Researcher: The target is a DUF3090 family protein from an Actinomycetes bacterium, with the sequence MSDREIYFQEAERFVAGTVGEPGERAFYLQVRGNKRLLTMSIEKSQVAALAQRVAILIREIRISQPLIAISLQPIDNAPLEAPIDEEFVVGEIGISFDDQKSVIEIELVELTENDAEDPVVVTVALTLGQADSFAKRSNSLVAAGRVACPFCGGPVNKSGHLCPRANGYRR

The starting minibinder is ERERVEFEVFLRSSSGYMYFVYLISSPRAFERAFERFKRKMEKRVGAKSEEYKRQVRLFSLAFILFLIKLARERQ

Backbone model:
């Protein structure tokens, strides 16, 4: 296997996590396995999309294989593991399932500035239970990142928002 | 401000199911994903199999649909 491809066949932990204040949080993915901890920088929108697609895929697998057993995993609420030193920024993401292997594989491809560069590709193989736990935590992180405006209930970030009640229509 | 276009490929054959979803922002990223897909299919069914050829053709069609979707979102 080349130095450009990293495969976590028996990951011990795979989670999304954040650092920073609401509205300006930096998102990361961490995988622990093969006596290694690997951290990648990722955008909130990518985490949300990844979590959504994993959840949809699990539902589709359950429909197509209604007798399949999914070992429920406790939701991992532990923080990201130190050190939080990103190996790279995630560019593209691939998700696959092969019913003969009964694992979901998540491909995480380095974002490169130059098309001539070969990106690093990290592949994490997860049981359906591990994938389910990942998606649930990721959805919670995405949802928790919004601070509700006390006046209108809309999301507020550090740069602010346009609040209809702040325009003087409120009695 | 990278626009990311989601597409998915569901592959069903006599050998079982394979399912692929890609979150891709450019035609170059699609080409790299295609090469990784071909390697996975080759390991699953062999490069000379009719199943491999069919799946490669289906993925190529998905590329055309991706380009159409990308063009529509940039209008």
């Amino acid at each position: 296997m080349s130095d450009r491809e990293i495969y976590f066949q028996e990951a011990e932990r795979f989670v999304a996590g954040t650092v920073g204040e609401p509205g300006e949080r930096a998102f990361y993915l961490q995988v622990r396995g093969n006596k290694r901890l690997l951290t990648m920088s990722i955008e909130k929108s990518q985490v949300a999309a990844l979590a959504q697609r994993v959840a949809i895929l699990i539902r589709e697998i359950r429909i197509s294989q209604p007798l399949i057993a999914i070992s429920l995993q406790p939701i991992d609420n532990a923080p990201l593991e130190a050190p939080i030193d990103e190996e790279f920024v995630v560019g593209e993401i691939g998700i696959s399932f092969d019913d003969q292997k009964s694992v979901i594989e998540i491909e995480l491809v380095e974002l490169t500035e130059n098309d001539a560069e070969d990106p690093v590709v990290v592949t994490v193989a997860l049981t359906l239970g591990q994938a389910d736990s990942f998606a649930k935590r990721s959805n919670s992180l995405v949802a928790a990142g919004r601070v509700a405006c006390p006046f209108c209930g809309g999301p507020v970030n550090k740069s602010g928002h346009l609040c209809p009640r702040a325009n003087g229509y409120r009695r | 401000e990278r626009e990311r276009v989601e597409f998915e490929v569901f592959l069903r054959s006599s050998s079982g199911y394979m399912y692929f979803v890609y979150l891709i922002s450019s035609p170059r990223a699609f080409e790299r994903a295609f090469e990784r897909f071909k390697r996975k299919m080759e390991k699953r069914v062999g490069a000379k199999s009719e199943e491999y050829k069919r799946q490669v053709r289906l993925f190529s069609l998905a590329f055309i649909l991706f380009l159409i979707k990308l063009a529509r979102e940039r209008q």

Modeller: All the structures and binding outcomes here are computer predictions, not measurements.

Researcher: What happens with the binder mutations I24→G and K40→F?

Modeller: I24, in the second strand, grazes the target's E92. K40, in the first helix, hydrogen-bonds to the target's S96 and forms salt bridges with E105 and E107. The modelled interface deteriorates. G24 makes no lasting contact, and F40 only rests against S96. Removing a positive charge from this acidic patch probably hurts, though glycine may also loosen the strand.

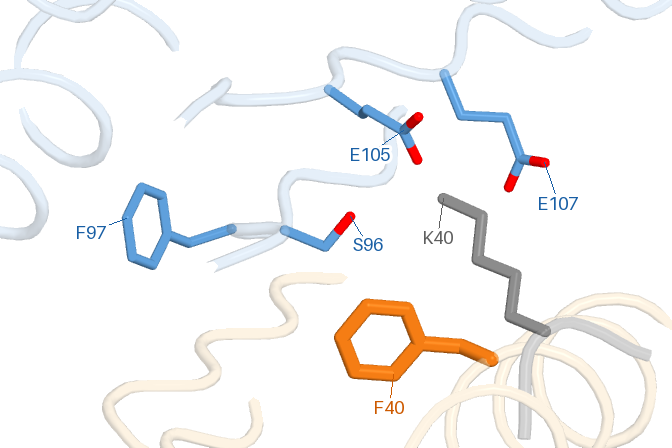
K40→F beside target S96, E105 and E107, with the old side chain gray, the new one orange and target residues blue. Dashes in these pictures mark polar contacts in a single prediction; the text counts only contacts that most of the models share.

Researcher: And G16→P, F20→N and A29→K?

Modeller: Loop residue G16 brushes target D99, strand residue F20 lies against S96, and helix residue A29 just reaches E92. Predicted affinity decreases. K29 gains a salt bridge with E92, but N20 leaves S96 and only skims I95, while P16 skims F97 and D99. Lost packing or a stiffer loop may outweigh the new charge pair.

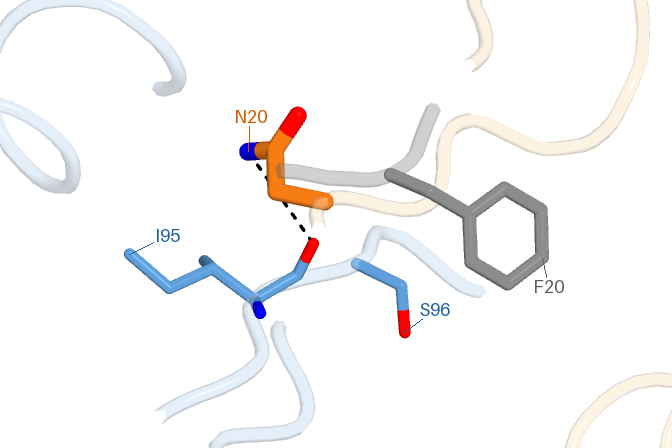
F20→N near target I95 and S96.

Researcher: What about Y17→G with V21→P?

Modeller: Y17, in the loop, hydrogen-bonds to target D99 through the backbone. V21 leans on R53 and pairs its backbone with I95. The pair is predicted to destabilize the complex severely, leaving no reliable binding arrangement. Proline is the likelier cause, since it lacks the amide hydrogen used in strand pairing.

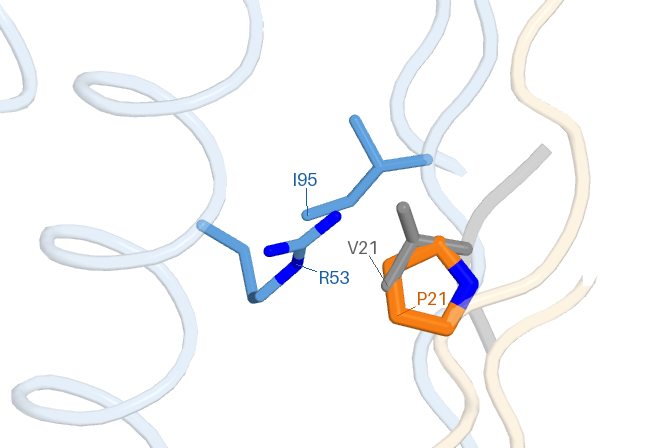
V21→P with target R53 and I95.

Researcher: How do Y19→G and R36→K fare?

Modeller: Y19, in the second strand, hydrogen-bonds to target R53 and touches L57. R36, in the first helix, forms salt bridges with E92 and E107 and contacts V121. Predicted affinity decreases sharply, and the binder cannot be placed with confidence. Glycine probably uncovers L57 and weakens the strand, although lysine's shorter reach could contribute.

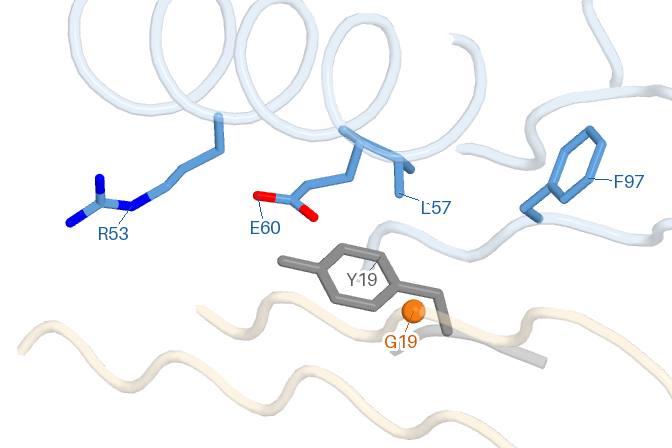
Y19→G near target R53, L57, E60 and F97.

Researcher: Suppose the mutations are S15→D, Y19→Q and V21→T.

Modeller: Loop residue S15 grazes target D99. Y19 contacts R53 and L57, and V21 contacts R53 and I95. The modelled interface improves, making this the parent sequence. D15 has no stable partner. Q19 keeps L57 and gains a backbone hydrogen bond with F97, while T21 retains the I95 pairing and nestles against R53 and I95. Binder M18 and A29 also settle against D98 and E92. Slimmer glutamine and strand-friendly threonine may let the strands pair more fully, but their effects cannot be separated.

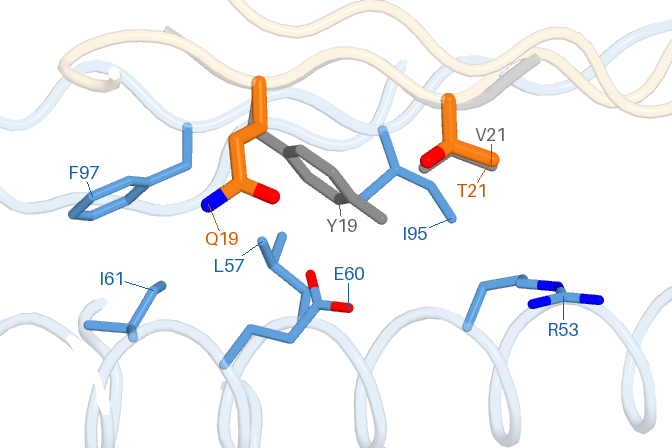
Y19→Q and V21→T among target R53, L57, I95 and F97.

Researcher: What do L23→F and A29→P do?

Modeller: L23, in the second strand, fits against target A49 and I93 and pairs with the I93 backbone. A29 rests on E92. Together they are predicted to destabilize the complex greatly. F23 reaches A49, I93 and R53, but the backbone bond is gone, and P29 hardly meets E92. The ring may pry the strands apart, or proline may distort the helix.

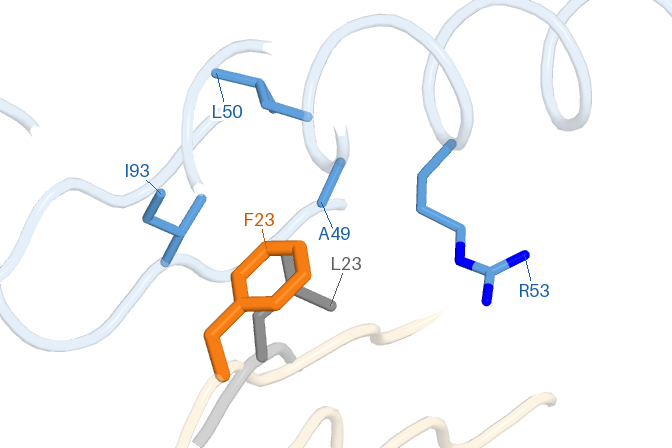
L23→F beside target A49, R53 and I93.

Researcher: What about Y17→G paired with R28→K?

Modeller: Y17 now lies against target D99 and shares a backbone hydrogen bond with it. R28, in the first helix, touches D115. Predicted affinity increases, and this becomes the parent sequence. G17 keeps the backbone bond and K28 keeps D115, while binder R36 loses its salt bridge with E92. The contacts do not explain the gain, though glycine may relax the turn. Its acceptance here further implicates P21 in the earlier loss.

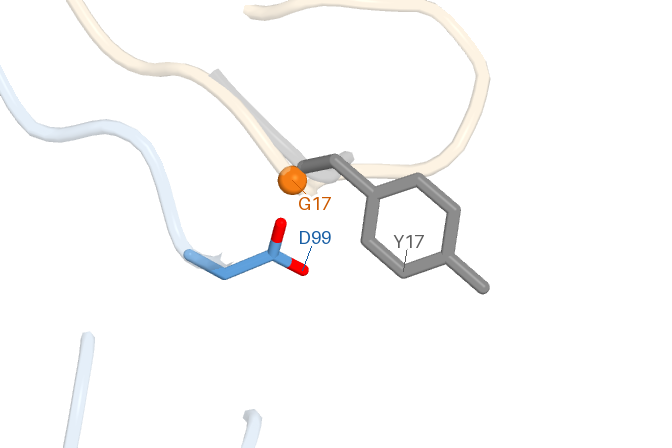
Y17→G next to target D99.

Researcher: And R12→K with Q55→M?

Modeller: R12, in the first strand, forms a salt bridge with target E60. Q55, in the second helix, has no regular target contact. The modelled interface scarcely changes in quality, so the parent stays. K12 only brushes E60 and M55 finds no partner, suggesting that the bridge contributes little.

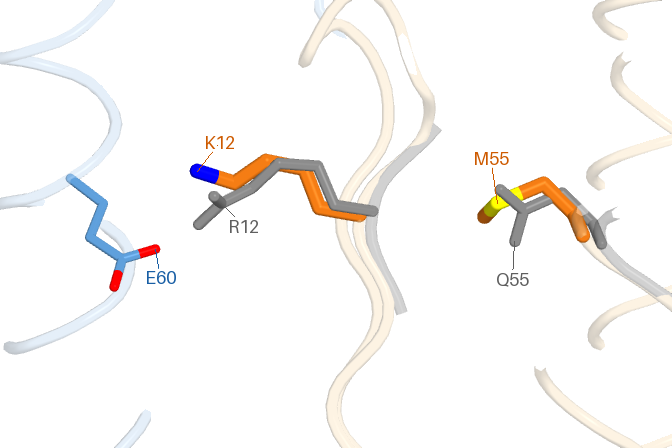
R12→K and Q55→M, shown with target E60.

Researcher: Do M18→I and S60→E make a difference?

Modeller: M18, in the second strand, lies against target D98, while S60, in the second helix, has no lasting contact. Predicted affinity holds about level, and neither mutation is kept. I18 still meets D98 and the binder's E60 remains unengaged. Another hydrophobic side chain apparently serves at 18.

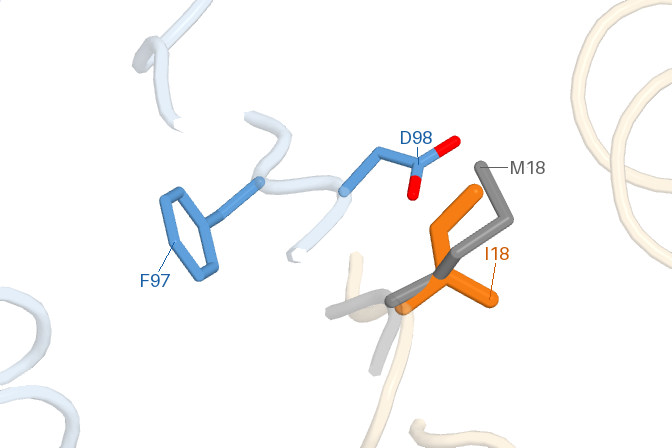
M18→I beside target F97 and D98.

Researcher: How about S14→E and F20→L?

Modeller: S14, in the loop, has no consistent partner, and F20 covers target S96. The predicted stability of the complex is much the same, and the parent stands. E14 stays free and L20 still covers S96. The binder repositions, with R36 gaining a salt bridge to E5 and K40 touching S96 without its hydrogen bond. An aromatic ring seems unnecessary at 20.

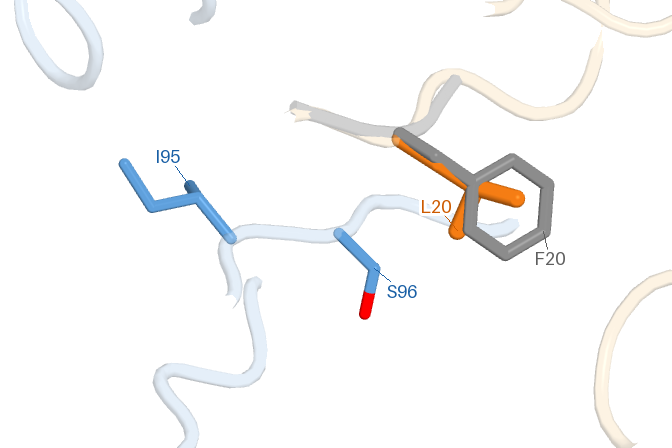
F20→L with target I95 and S96.

Researcher: What follows from Q19→Y and R44→H?

Modeller: Q19 touches target L57 and pairs with F97. R44, in the first helix, forms salt bridges with D98 and D99 and contacts Q100. Here the modelled interface deteriorates. Y19 keeps the pairing, lies against L57 and F97 and hydrogen-bonds to S64. H44 retains Q100 but offers D98 only a hydrogen bond, and binder R12 loses E60. Mostly uncharged histidine probably suits the acidic loop less well, though tyrosine may share the cost.

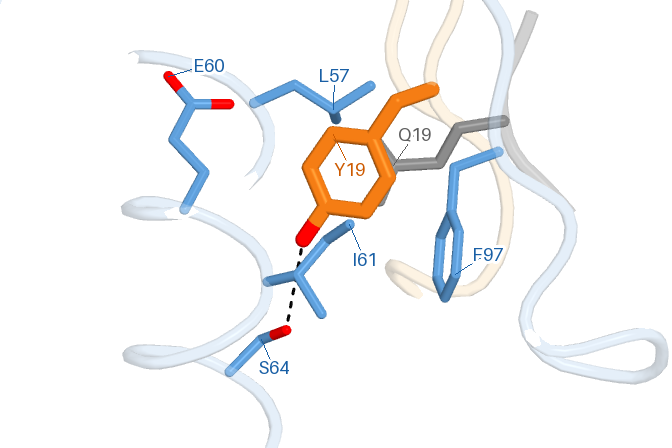
Q19→Y near target L57, S64 and F97.

Researcher: And R12→K, K48→E and E73→A?

Modeller: R12 pairs with target E60. Neither K48, in a loop, nor E73, in the second helix, engages the target steadily. Predicted affinity barely moves, so the parent remains. None of the new residues holds a contact, which again suggests that the E60 bridge is dispensable.

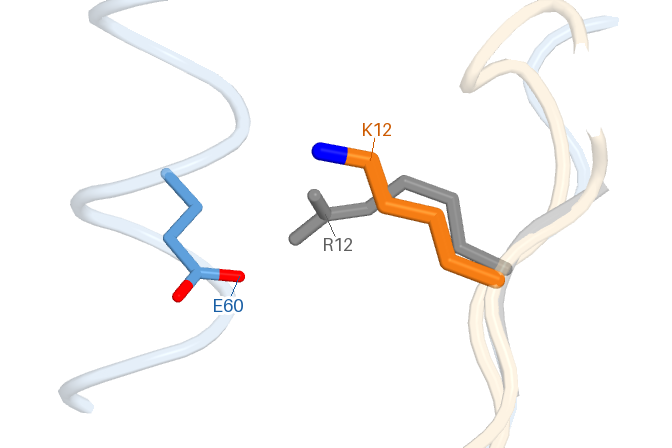
R12→K opposite target E60.

Researcher: What about F20→L with K43→E and S60→E?

Modeller: F20 sits on target S96, while helix residues K43 and S60 lack steady partners. The modelled interface is about as good as before, and the parent is retained. L20 keeps S96, the binder's E60 stays free, and its E43 forms a salt bridge with target K101. Binder K40 again loses its S96 hydrogen bond. The new bridge may be too exposed to add much.

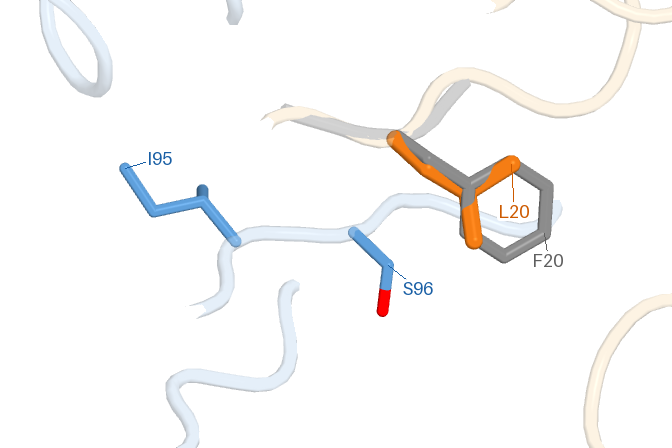
F20→L by target I95 and S96.

Researcher: And if F20→L accompanies Q19→H?

Modeller: F20 contacts target S96, and Q19 contacts L57 and the F97 backbone. This variant is predicted to destabilize the complex heavily, with no trustworthy placement of the binder. Since L20 is tolerated in other variants, histidine is the main suspect, perhaps because its short, polar ring fits poorly beside L57.

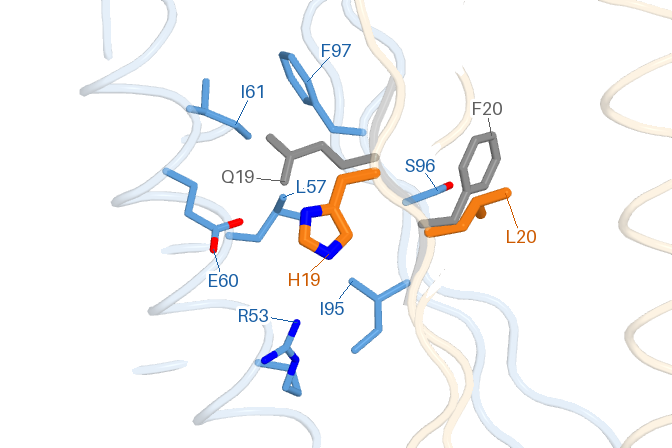
Q19→H and F20→L near target L57, S96 and F97.

Researcher: How does Q19→R with Y22→W turn out?

Modeller: Q19 meets target L57 and F97, and Y22, on the same strand, lies over G94. Predicted affinity decreases steeply, and no dependable complex emerges. Arginine may bring charge too near the hydrophobic L57, or tryptophan may crowd the space above G94.

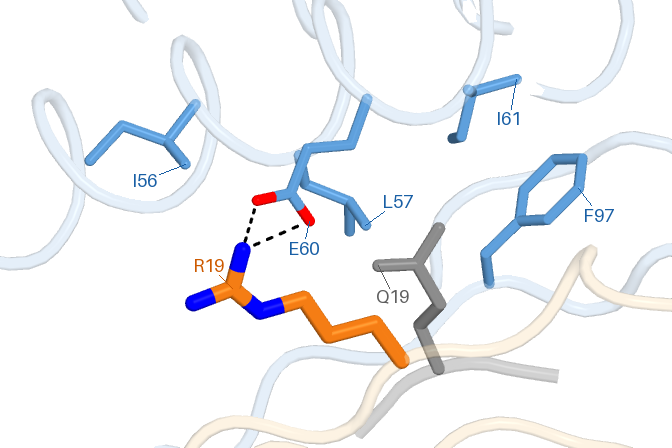
Q19→R among target L57, E60, I61 and F97.

Researcher: What about L23→E, K28→L and R44→M?

Modeller: L23 fits against target A49 and I93, K28 touches D115, and R44 engages D98, D99 and Q100. The modelled interface deteriorates drastically, leaving the binder's position uncertain. Each mutation could plausibly hurt, as glutamate puts charge in a hydrophobic spot and the others remove positive charge beside acidic residues.

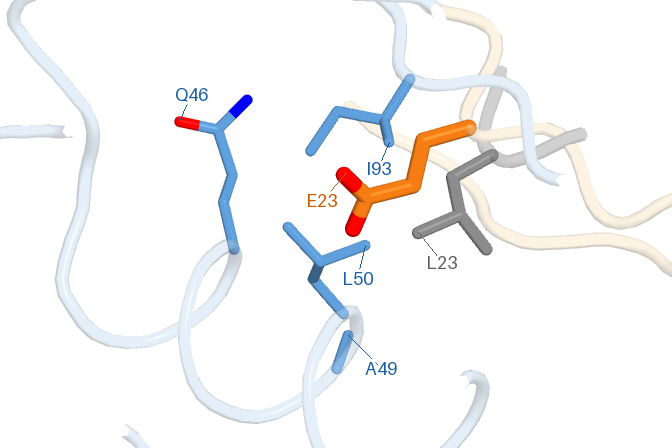
L23→E near target A49, L50 and I93.

Researcher: And E8→M, Q19→F and L23→E?

Modeller: E8, in the first strand, forms a salt bridge with target R53. Q19 contacts L57 and F97, and L23 contacts A49 and I93. There is a large decrease in predicted affinity. M8 loses R53, and E23 hydrogen-bonds to the I93 backbone but gives up the hydrophobic packing. F19 spreads across L57, E60, I61 and F97, yet the binder moves, and G17, M18 and T21 lose contacts with D99, D98 and R53. Both E23 variants fare badly, which suggests that charge is unwelcome there, though neither isolates it.

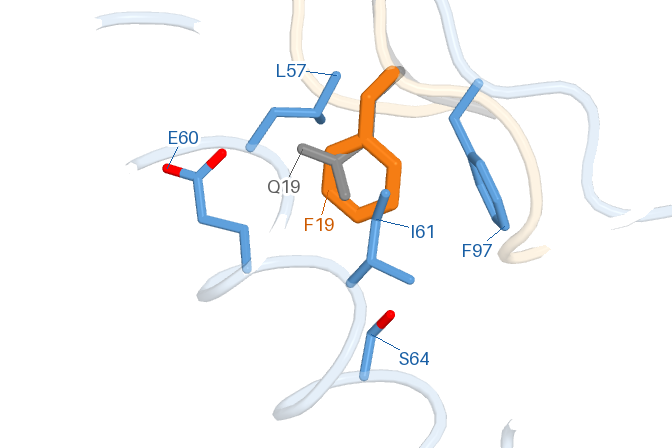
Q19→F among target L57, E60, I61 and F97.

Researcher: Which design is best overall?

Modeller: The one carrying S15→D, Y17→G, Y19→Q, V21→T and R28→K. Its modelled interface is confident and much improved over the start, and its sequence is ERERVEFEVFLRSSDGGMQFTYLISSPKAFERAFERFKRKMEKRVGAKSEEYKRQVRLFSLAFILFLIKLARERQ

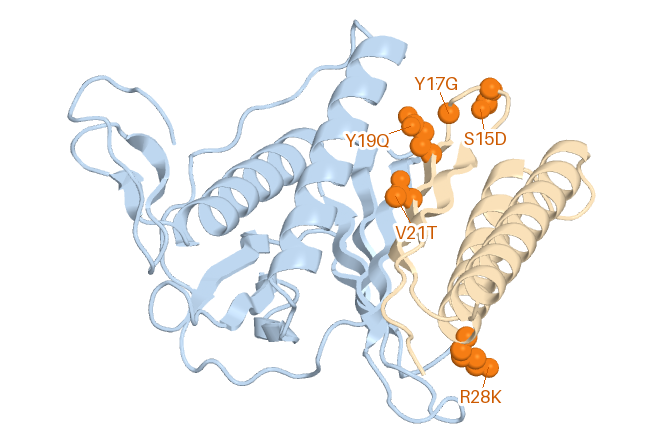
The final complex, with the target pale blue, the binder pale orange and side chains that differ from the start as orange spheres.

Researcher: So what does this target want from a binder?

Modeller: The predictions favor a binder whose strand pairs with the target's, with backbone hydrogen bonds from binder positions 17, 19, 21 and 23 to D99, F97, I95 and I93. The best combination has glycine at 17, glutamine at 19 against L57, threonine at 21 against R53, and leucine at 23 against A49 and I93. Hydrophobic side chains suit 18 and 20, with some freedom of shape, and tyrosine at 22 covers G94.

They also favor a positively charged helix face, with binder R32, R36, R39, K40 and R44 meeting target E92, E107, E5, E105, D98 and D99. Binder E8 complements the target's R53, while the bridge from R12 seems optional.

The predictions argue against proline in the pairing strand or contact helix, glycine, histidine or arginine at 19, a ring or negative charge at 23, and removing the charge at 40 or 44. Because these mutations all come in combinations, each warning is an inference.